The target is a eukaryotic protein of the drug/metabolite transporter superfamily, or possibly one domain of it. The site is mostly helical and rich in nonpolar side chains, with a few loop residues.

Target sequence: MSFLTPENYNNAVAFVMAAYALQFLFMPAKIITDHFKATTPAIALFVARGSAAPMLSMAYAMYKMQDLQYTVVSTIIVAFMYPLNAKYNIFQKLKVIYPMHYVPEALMTTLTTTGIYLLAQ

The starting design, a 91-residue minibinder: DDDDKKIYLTELLQFLLYEMLFMSVLFSSDDDDDDDEKELYEDFFKEFISFVRTLQSILFNSNNDDDVDKLIEIATKAMDILSKLVKKENN

All structures and outcomes here are computed, and none is confirmed by experiment. Each trial modifies the best design so far, called the reference. Positions and numbered helices belong to the binder, while names such as Y70 always mean target residues.

What does A to M at position 78, in helix 3, do to predicted affinity? It lowers it. Neither design is placed reliably on the target, so contacts cannot say why.

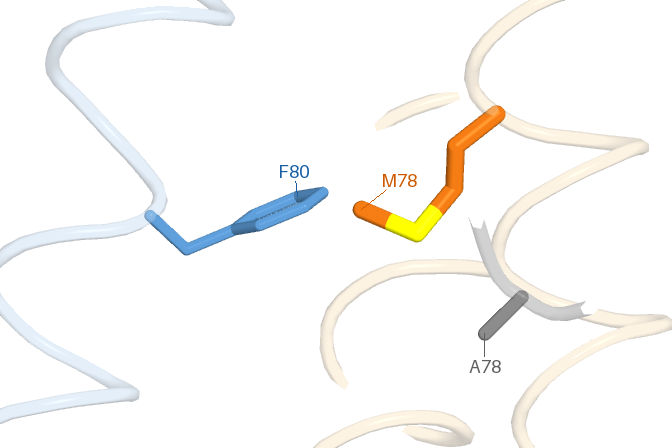
A to M at position 78 near target F80, with the old binder overlaid on the new pose (old side chain gray, new orange, target blue). Dashes in these pictures mark polar contacts in a single prediction; only those that persist from model to model count as bonds in the text.

Do D to Y at loop position 1, F to D at position 51 and L to D at position 82 enhance predicted affinity? No, it diminishes. Aspartate may destabilize helices 2 and 3, but there is no dependable complex to inspect.

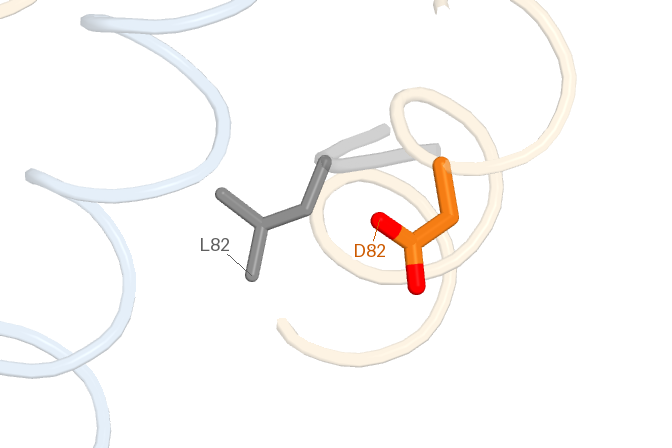
L to D at position 82, with the old binder overlaid on the new pose and no target residue nearby.

If we introduce D to I at position 4 in helix 1, with V to I at position 86 and K to V at position 88 in helix 3, should the binder improve? No, expect no meaningful change. Its placement stays uncertain, and the start remains the reference.

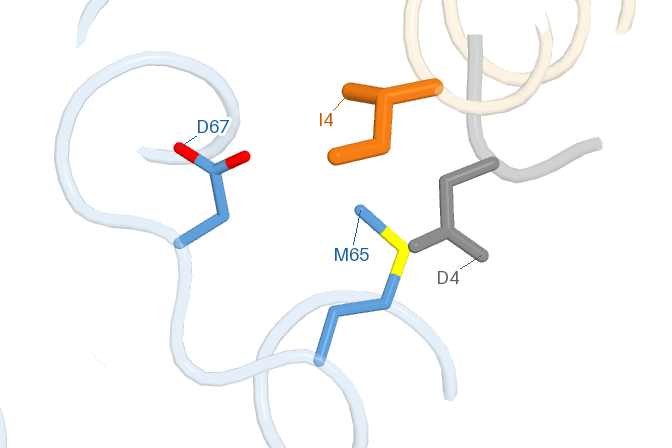
D to I at position 4, with target M65 and D67.

With I to L at position 58, in helix 2, would the modelled binder hold more firmly? No, about as firmly as before. This conservative swap leaves the docking unresolved and is not kept.

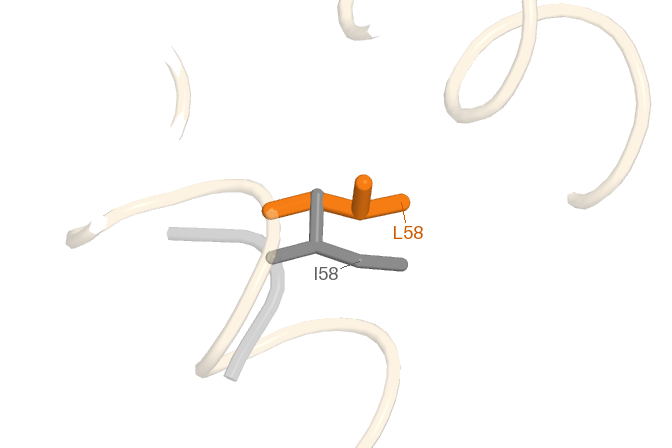
I to L at position 58, with no target residue close enough to draw.

What happens to predicted affinity with E to S at position 11, Q to G at position 14, F to V at position 27 and D to N at position 30, all in helix 1? It rises, and this becomes the reference.

The binder now has a credible pose. Serine hydrogen-bonds to S57 and rests against M58, while glycine grazes P54. Valine meets L94, and asparagine touches A38 and hydrogen-bonds to the T39 backbone. Smaller side chains may let the helix approach, though no single substitution can take the credit.

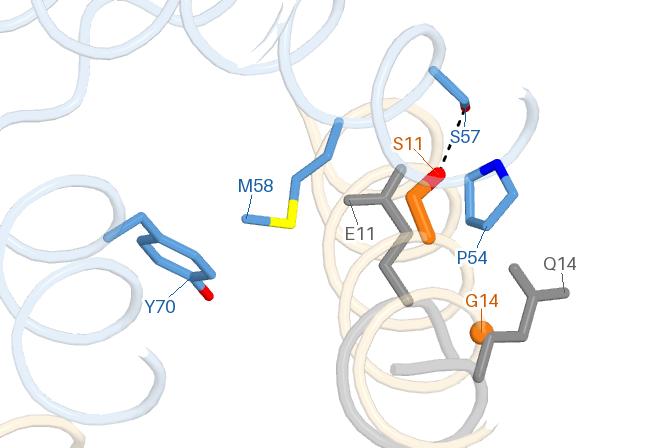
E to S at position 11 and Q to G at position 14, with target P54, S57, M58 and Y70.

Position 48, in helix 2, lies against I77, M81 and L84. Does F to Y at position 48 enhance predicted affinity? Yes, and it is carried forward. Tyrosine keeps those neighbours, adds F80 and hydrogen-bonds to the I77 backbone. Its hydroxyl probably anchors a ring already suited to this nonpolar patch.

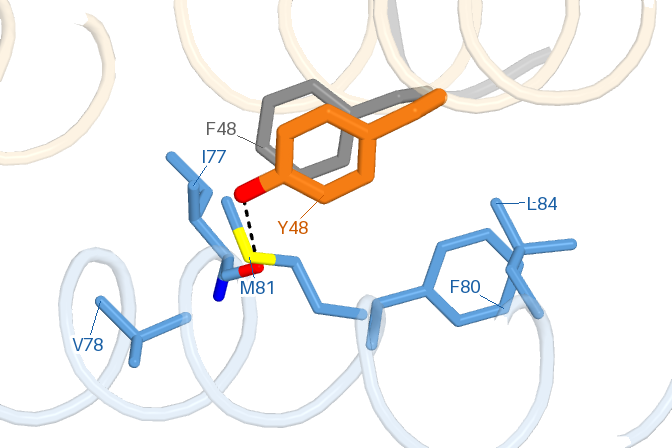
F to Y at position 48, with target I77, F80, M81 and L84.

Position 11 hydrogen-bonds to S57 and nestles against S57 and M58. If we introduce S to Q at position 11, should the binder improve? No, expect a steep decline. A hydrogen bond to S57 survives, but the packing goes, as does the salt bridge from position 4 to K64. The longer side chain probably pushes helix 1 out of place.

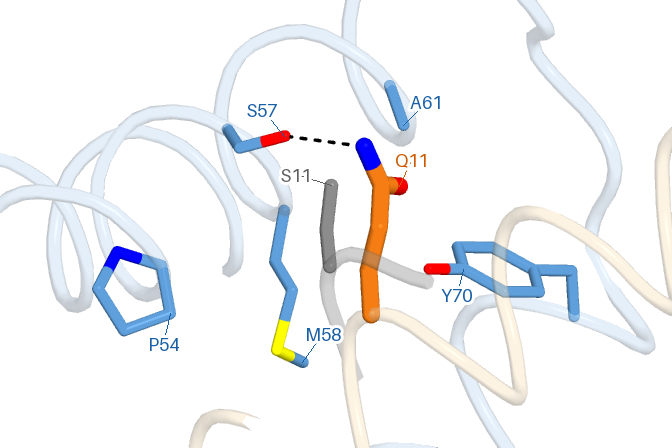
S to Q at position 11, with target P54, S57 and M58.

Position 8, in helix 1, contacts M58, A61, M62 and M65, and hydrogen-bonds to S74 and the Y70 and T71 backbones. Position 44, in helix 2, touches L84, N85, Y88 and I90. With Y to M at position 8 and F to I at position 44, would the modelled binder hold more firmly? No, far less firmly.

Methionine keeps only M65 and Y70, and isoleucine loses N85. Removing either ring could be costly, and this trial cannot separate them.

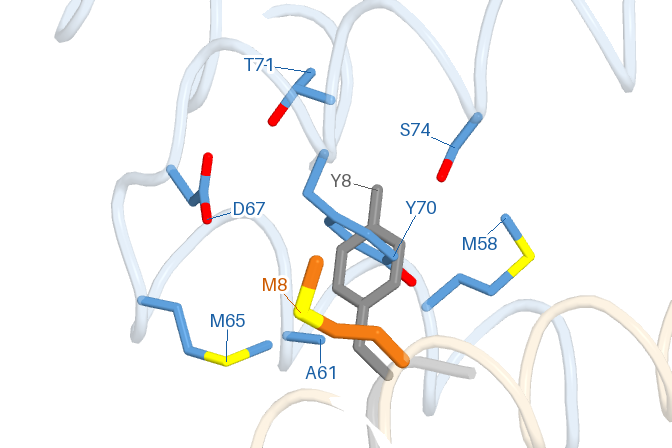
Y to M at position 8, with target M58, M65, Y70 and S74.

Position 23 touches M81, position 43 touches Y88, and position 48 bonds to the I77 backbone. What do M to D at position 23, D to E at position 43 and Y to V at position 48 do to predicted affinity? They lower it sharply, and the binder can no longer be placed reliably. Losing the ring and bringing a charge near M81 are both plausible causes.

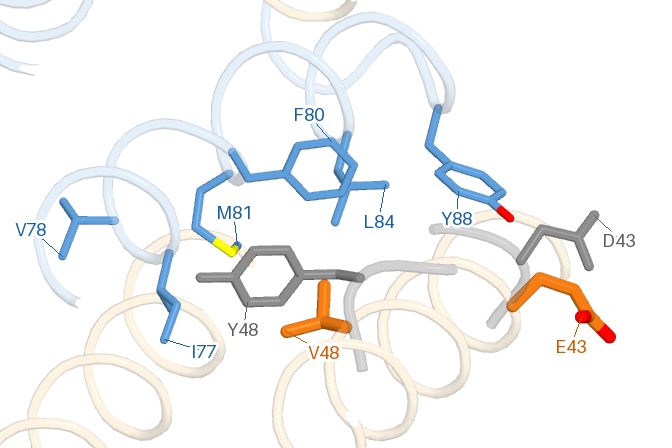
Y to V at position 48 and D to E at position 43, with target I77, M81, L84 and Y88.

Position 8 has its hydrogen bonds around Y70, while positions 59, 86 and 89 meet V73, I43 and the P41–A42 pair, respectively. Do Y to I at position 8, L to Y at position 59, V to F at position 86 and E to D at position 89 enhance predicted affinity? No, it is greatly diminished.

Isoleucine lacks those hydrogen bonds, phenylalanine moves to E105, and aspartate finds no lasting partner. These changes may outweigh the new tyrosine's reach to Q69 and Y70.

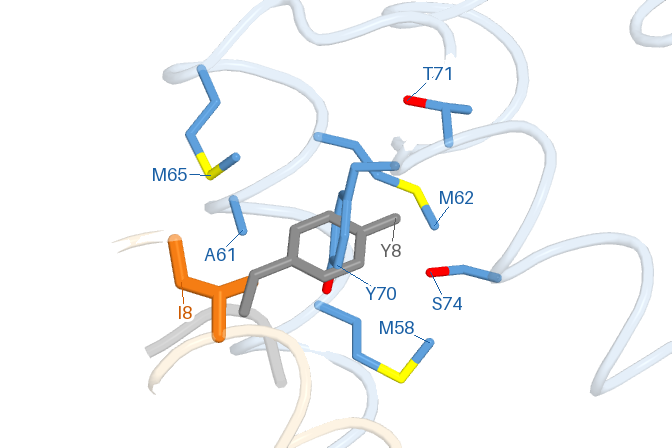
Y to I at position 8, with target A61, M65 and Y70.

Position 5 touches Y70, position 14 grazes P54, and position 51 covers I76 and F80. Should we expect improvement from K to I at position 5, G to V at position 14 and F to M at position 51? No, expect a large decline. Isoleucine keeps Y70, valine presses on P54, and methionine loses I76. Crowding at P54 or the missing aromatic ring could be responsible.

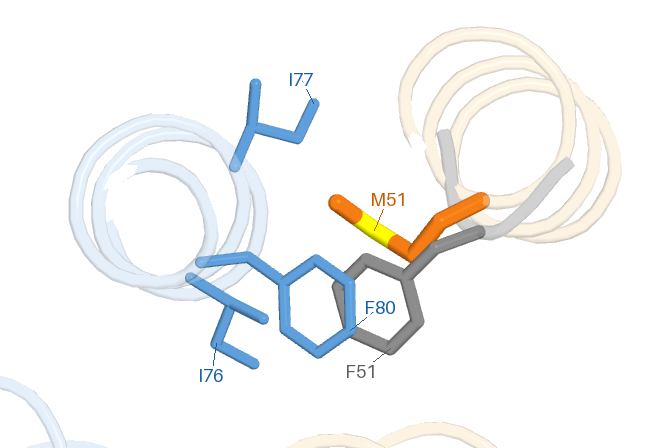
F to M at position 51, with target I76, I77 and F80.

Position 43 meets Y88, position 82 skims I43 and V47, and position 89 holds P41 and A42. With D to S at position 43, L to E at position 82 and E to Q at position 89, would the modelled grip be firmer? No, much weaker.

Serine keeps Y88, but glutamine moves to Q92, and glutamate lies against Y82 and P83, near the negative E105. Charge repulsion and a displaced helix 3 may both contribute.

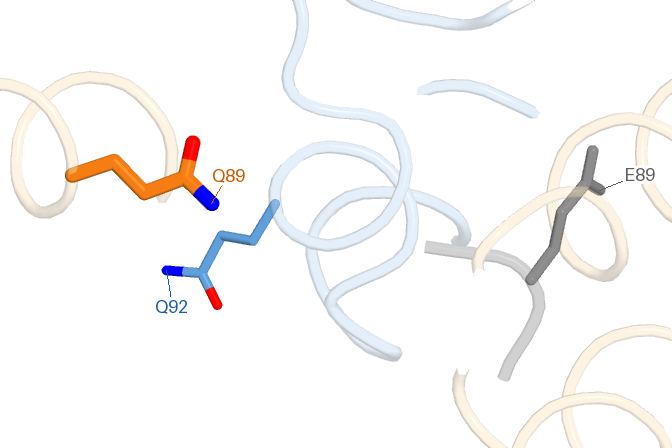
E to Q at position 89 near target Q92, with the old binder overlaid on the new pose.

Position 22 sits among F24, I32, F36 and A48, while position 5 touches Y70 and position 59 touches V73. What do K to V at position 5, F to Y at position 22 and L to Q at position 59 do to predicted affinity? They lower it. Valine keeps Y70 and glutamine adds it, but tyrosine loses F36. A hydroxyl may suit this oily pocket poorly.

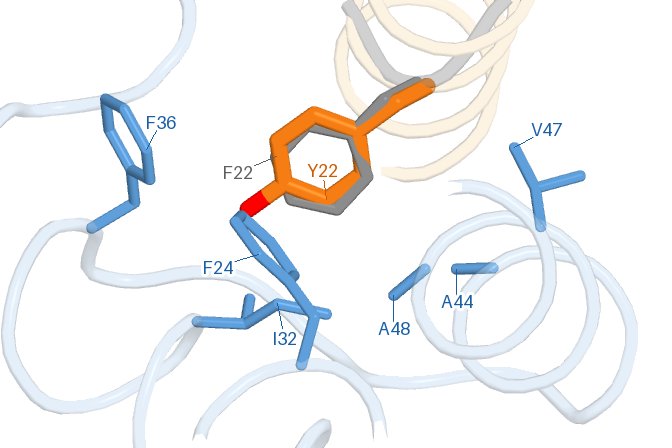
F to Y at position 22, with target F24, I32, F36 and A48.

Position 8 still bonds to Y70, T71 and S74, position 54 has no regular partner, and position 55 touches I76 and I77. Do Y to M at position 8, T to S at position 54 and L to Q at position 55 enhance predicted affinity? Yes, and all three enter the reference.

Methionine contacts M65, D67 and Y70, with a backbone hydrogen bond to Y70, and position 7 gains M65. Serine stays free, and glutamine keeps I77. Since methionine can be accommodated here, its earlier decline may owe more to the accompanying isoleucine at position 44.

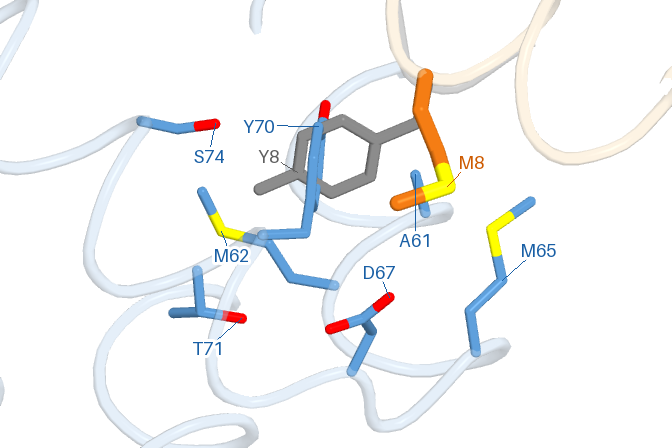
Y to M at position 8, with target M65, D67 and Y70.

Position 8 now spans M65, D67 and Y70, position 16 touches I77, and position 59 meets Q69, Y70 and V73. If we introduce M to I at position 8, L to W at position 16 and L to I at position 59, should the binder improve? No, expect a severe decline.

Position 8 trades D67 for A61 and loses its hydrogen bond, position 59 keeps only V73, and tryptophan reaches nothing beyond I77. Branching near the backbone or excess bulk may spoil the fit.

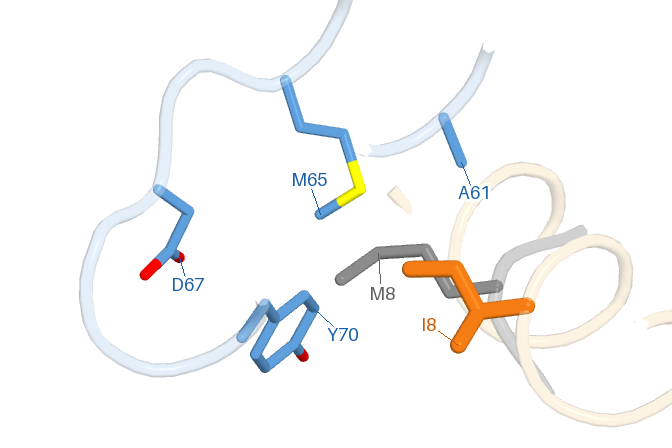
M to I at position 8, with target A61, M65, D67 and Y70.

Position 29 rests on P41 in a target loop, and position 56 has no consistent contact. With S to L at position 29 and Q to L at position 56, would the modelled binder hold more firmly? Yes, and both are kept. The first leucine stays on P41, the second brushes I77, and position 82 settles onto I43 and V47. Added nonpolar surface probably helps.

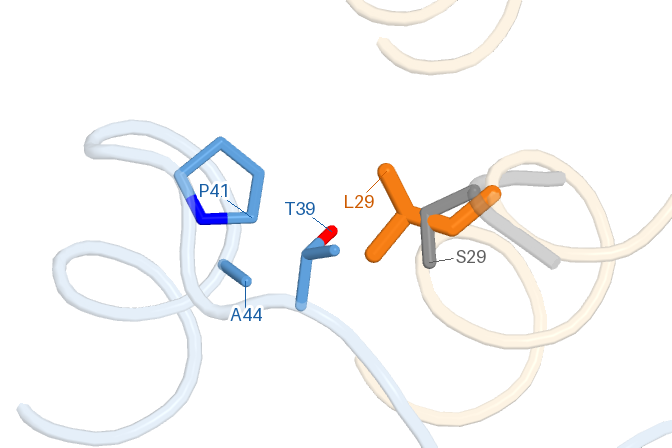
S to L at position 29, with target T39, P41 and A44.

Position 18 lies over G50, S51 and P54, and position 40 grazes Y88. Position 47 touches L84, forms a salt bridge with K87 and hydrogen-bonds to Y88. What do Y to L at position 18, L to M at position 40 and E to P at position 47 do to predicted affinity? They raise it, giving a new reference.

Leucine keeps the same neighbours, and proline retains only L84. Methionine reaches I90, K93 and L94, while position 39 gains a salt bridge with K93. These gains may outweigh the lost polar bonds.

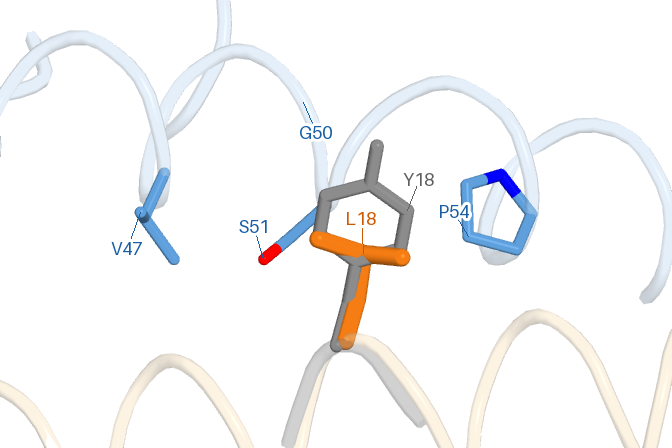
Y to L at position 18, with target G50, S51 and P54.

Position 23 now meets L94, position 47 touches L84, and position 58 skims Q69. Do M to V at position 23, P to D at position 47 and I to L at position 58 enhance predicted affinity? No, it diminishes.

Aspartate restores the bonds to K87 and Y88, and leucine still skims Q69. However, valine scarcely reaches L94, position 47 leaves L84, and the K93 salt bridge disappears, which together may explain the drop.

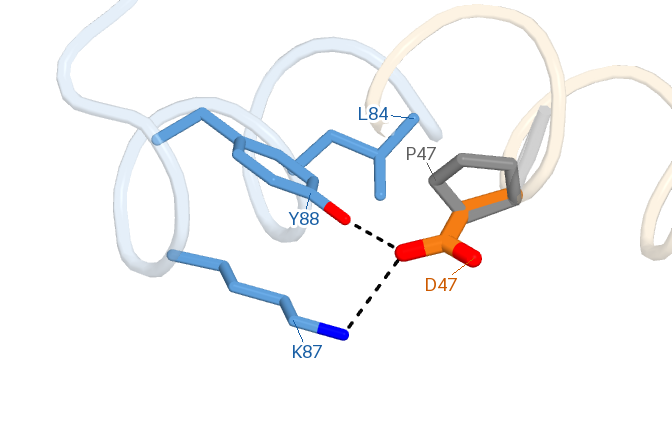
P to D at position 47, with target L84, K87 and Y88.

The best design is the reference completed by the substitutions at positions 18, 40 and 47. It has a confidently modelled interface and is predicted to bind far better than the start.

Final sequence: DDDDKKIMLTSLLGFLLLEMLFMSVLVSLNDDDDDDEKEMYEDFFKPYISFVRSQLSILFNSNNDDDVDKLIEIATKAMDILSKLVKKENN

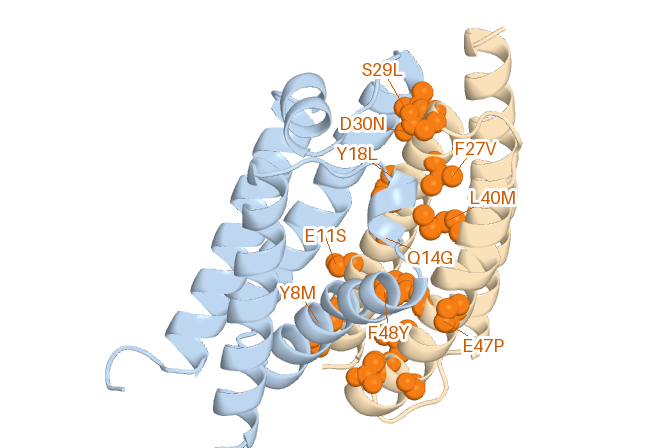
The final complex, with the target pale blue, the binder pale orange and side chains that differ from the start as orange spheres.

The predictions favor a broad nonpolar face on helices 1 and 2, supported by helix 3 leucines at positions 82 and 85 near I43. The clearest preferences, each isolated by a single substitution, are tyrosine over phenylalanine at position 48, bonding to the I77 backbone, and compact serine over glutamine at position 11, beside S57.

Grouped substitutions give more tentative guidance. They favor phenylalanine at positions 22, 44 and 51 against hydrophobic patches, flexible methionine at positions 8, 23 and 40, leucine at positions 18, 29 and 59, and glycine at position 14. The predictions generally disfavor extra bulk near P54 and S57, isoleucine or valine at positions 8, 44 and 48, and acidic side chains in place of the nonpolar ones at positions 23, 51 and 82.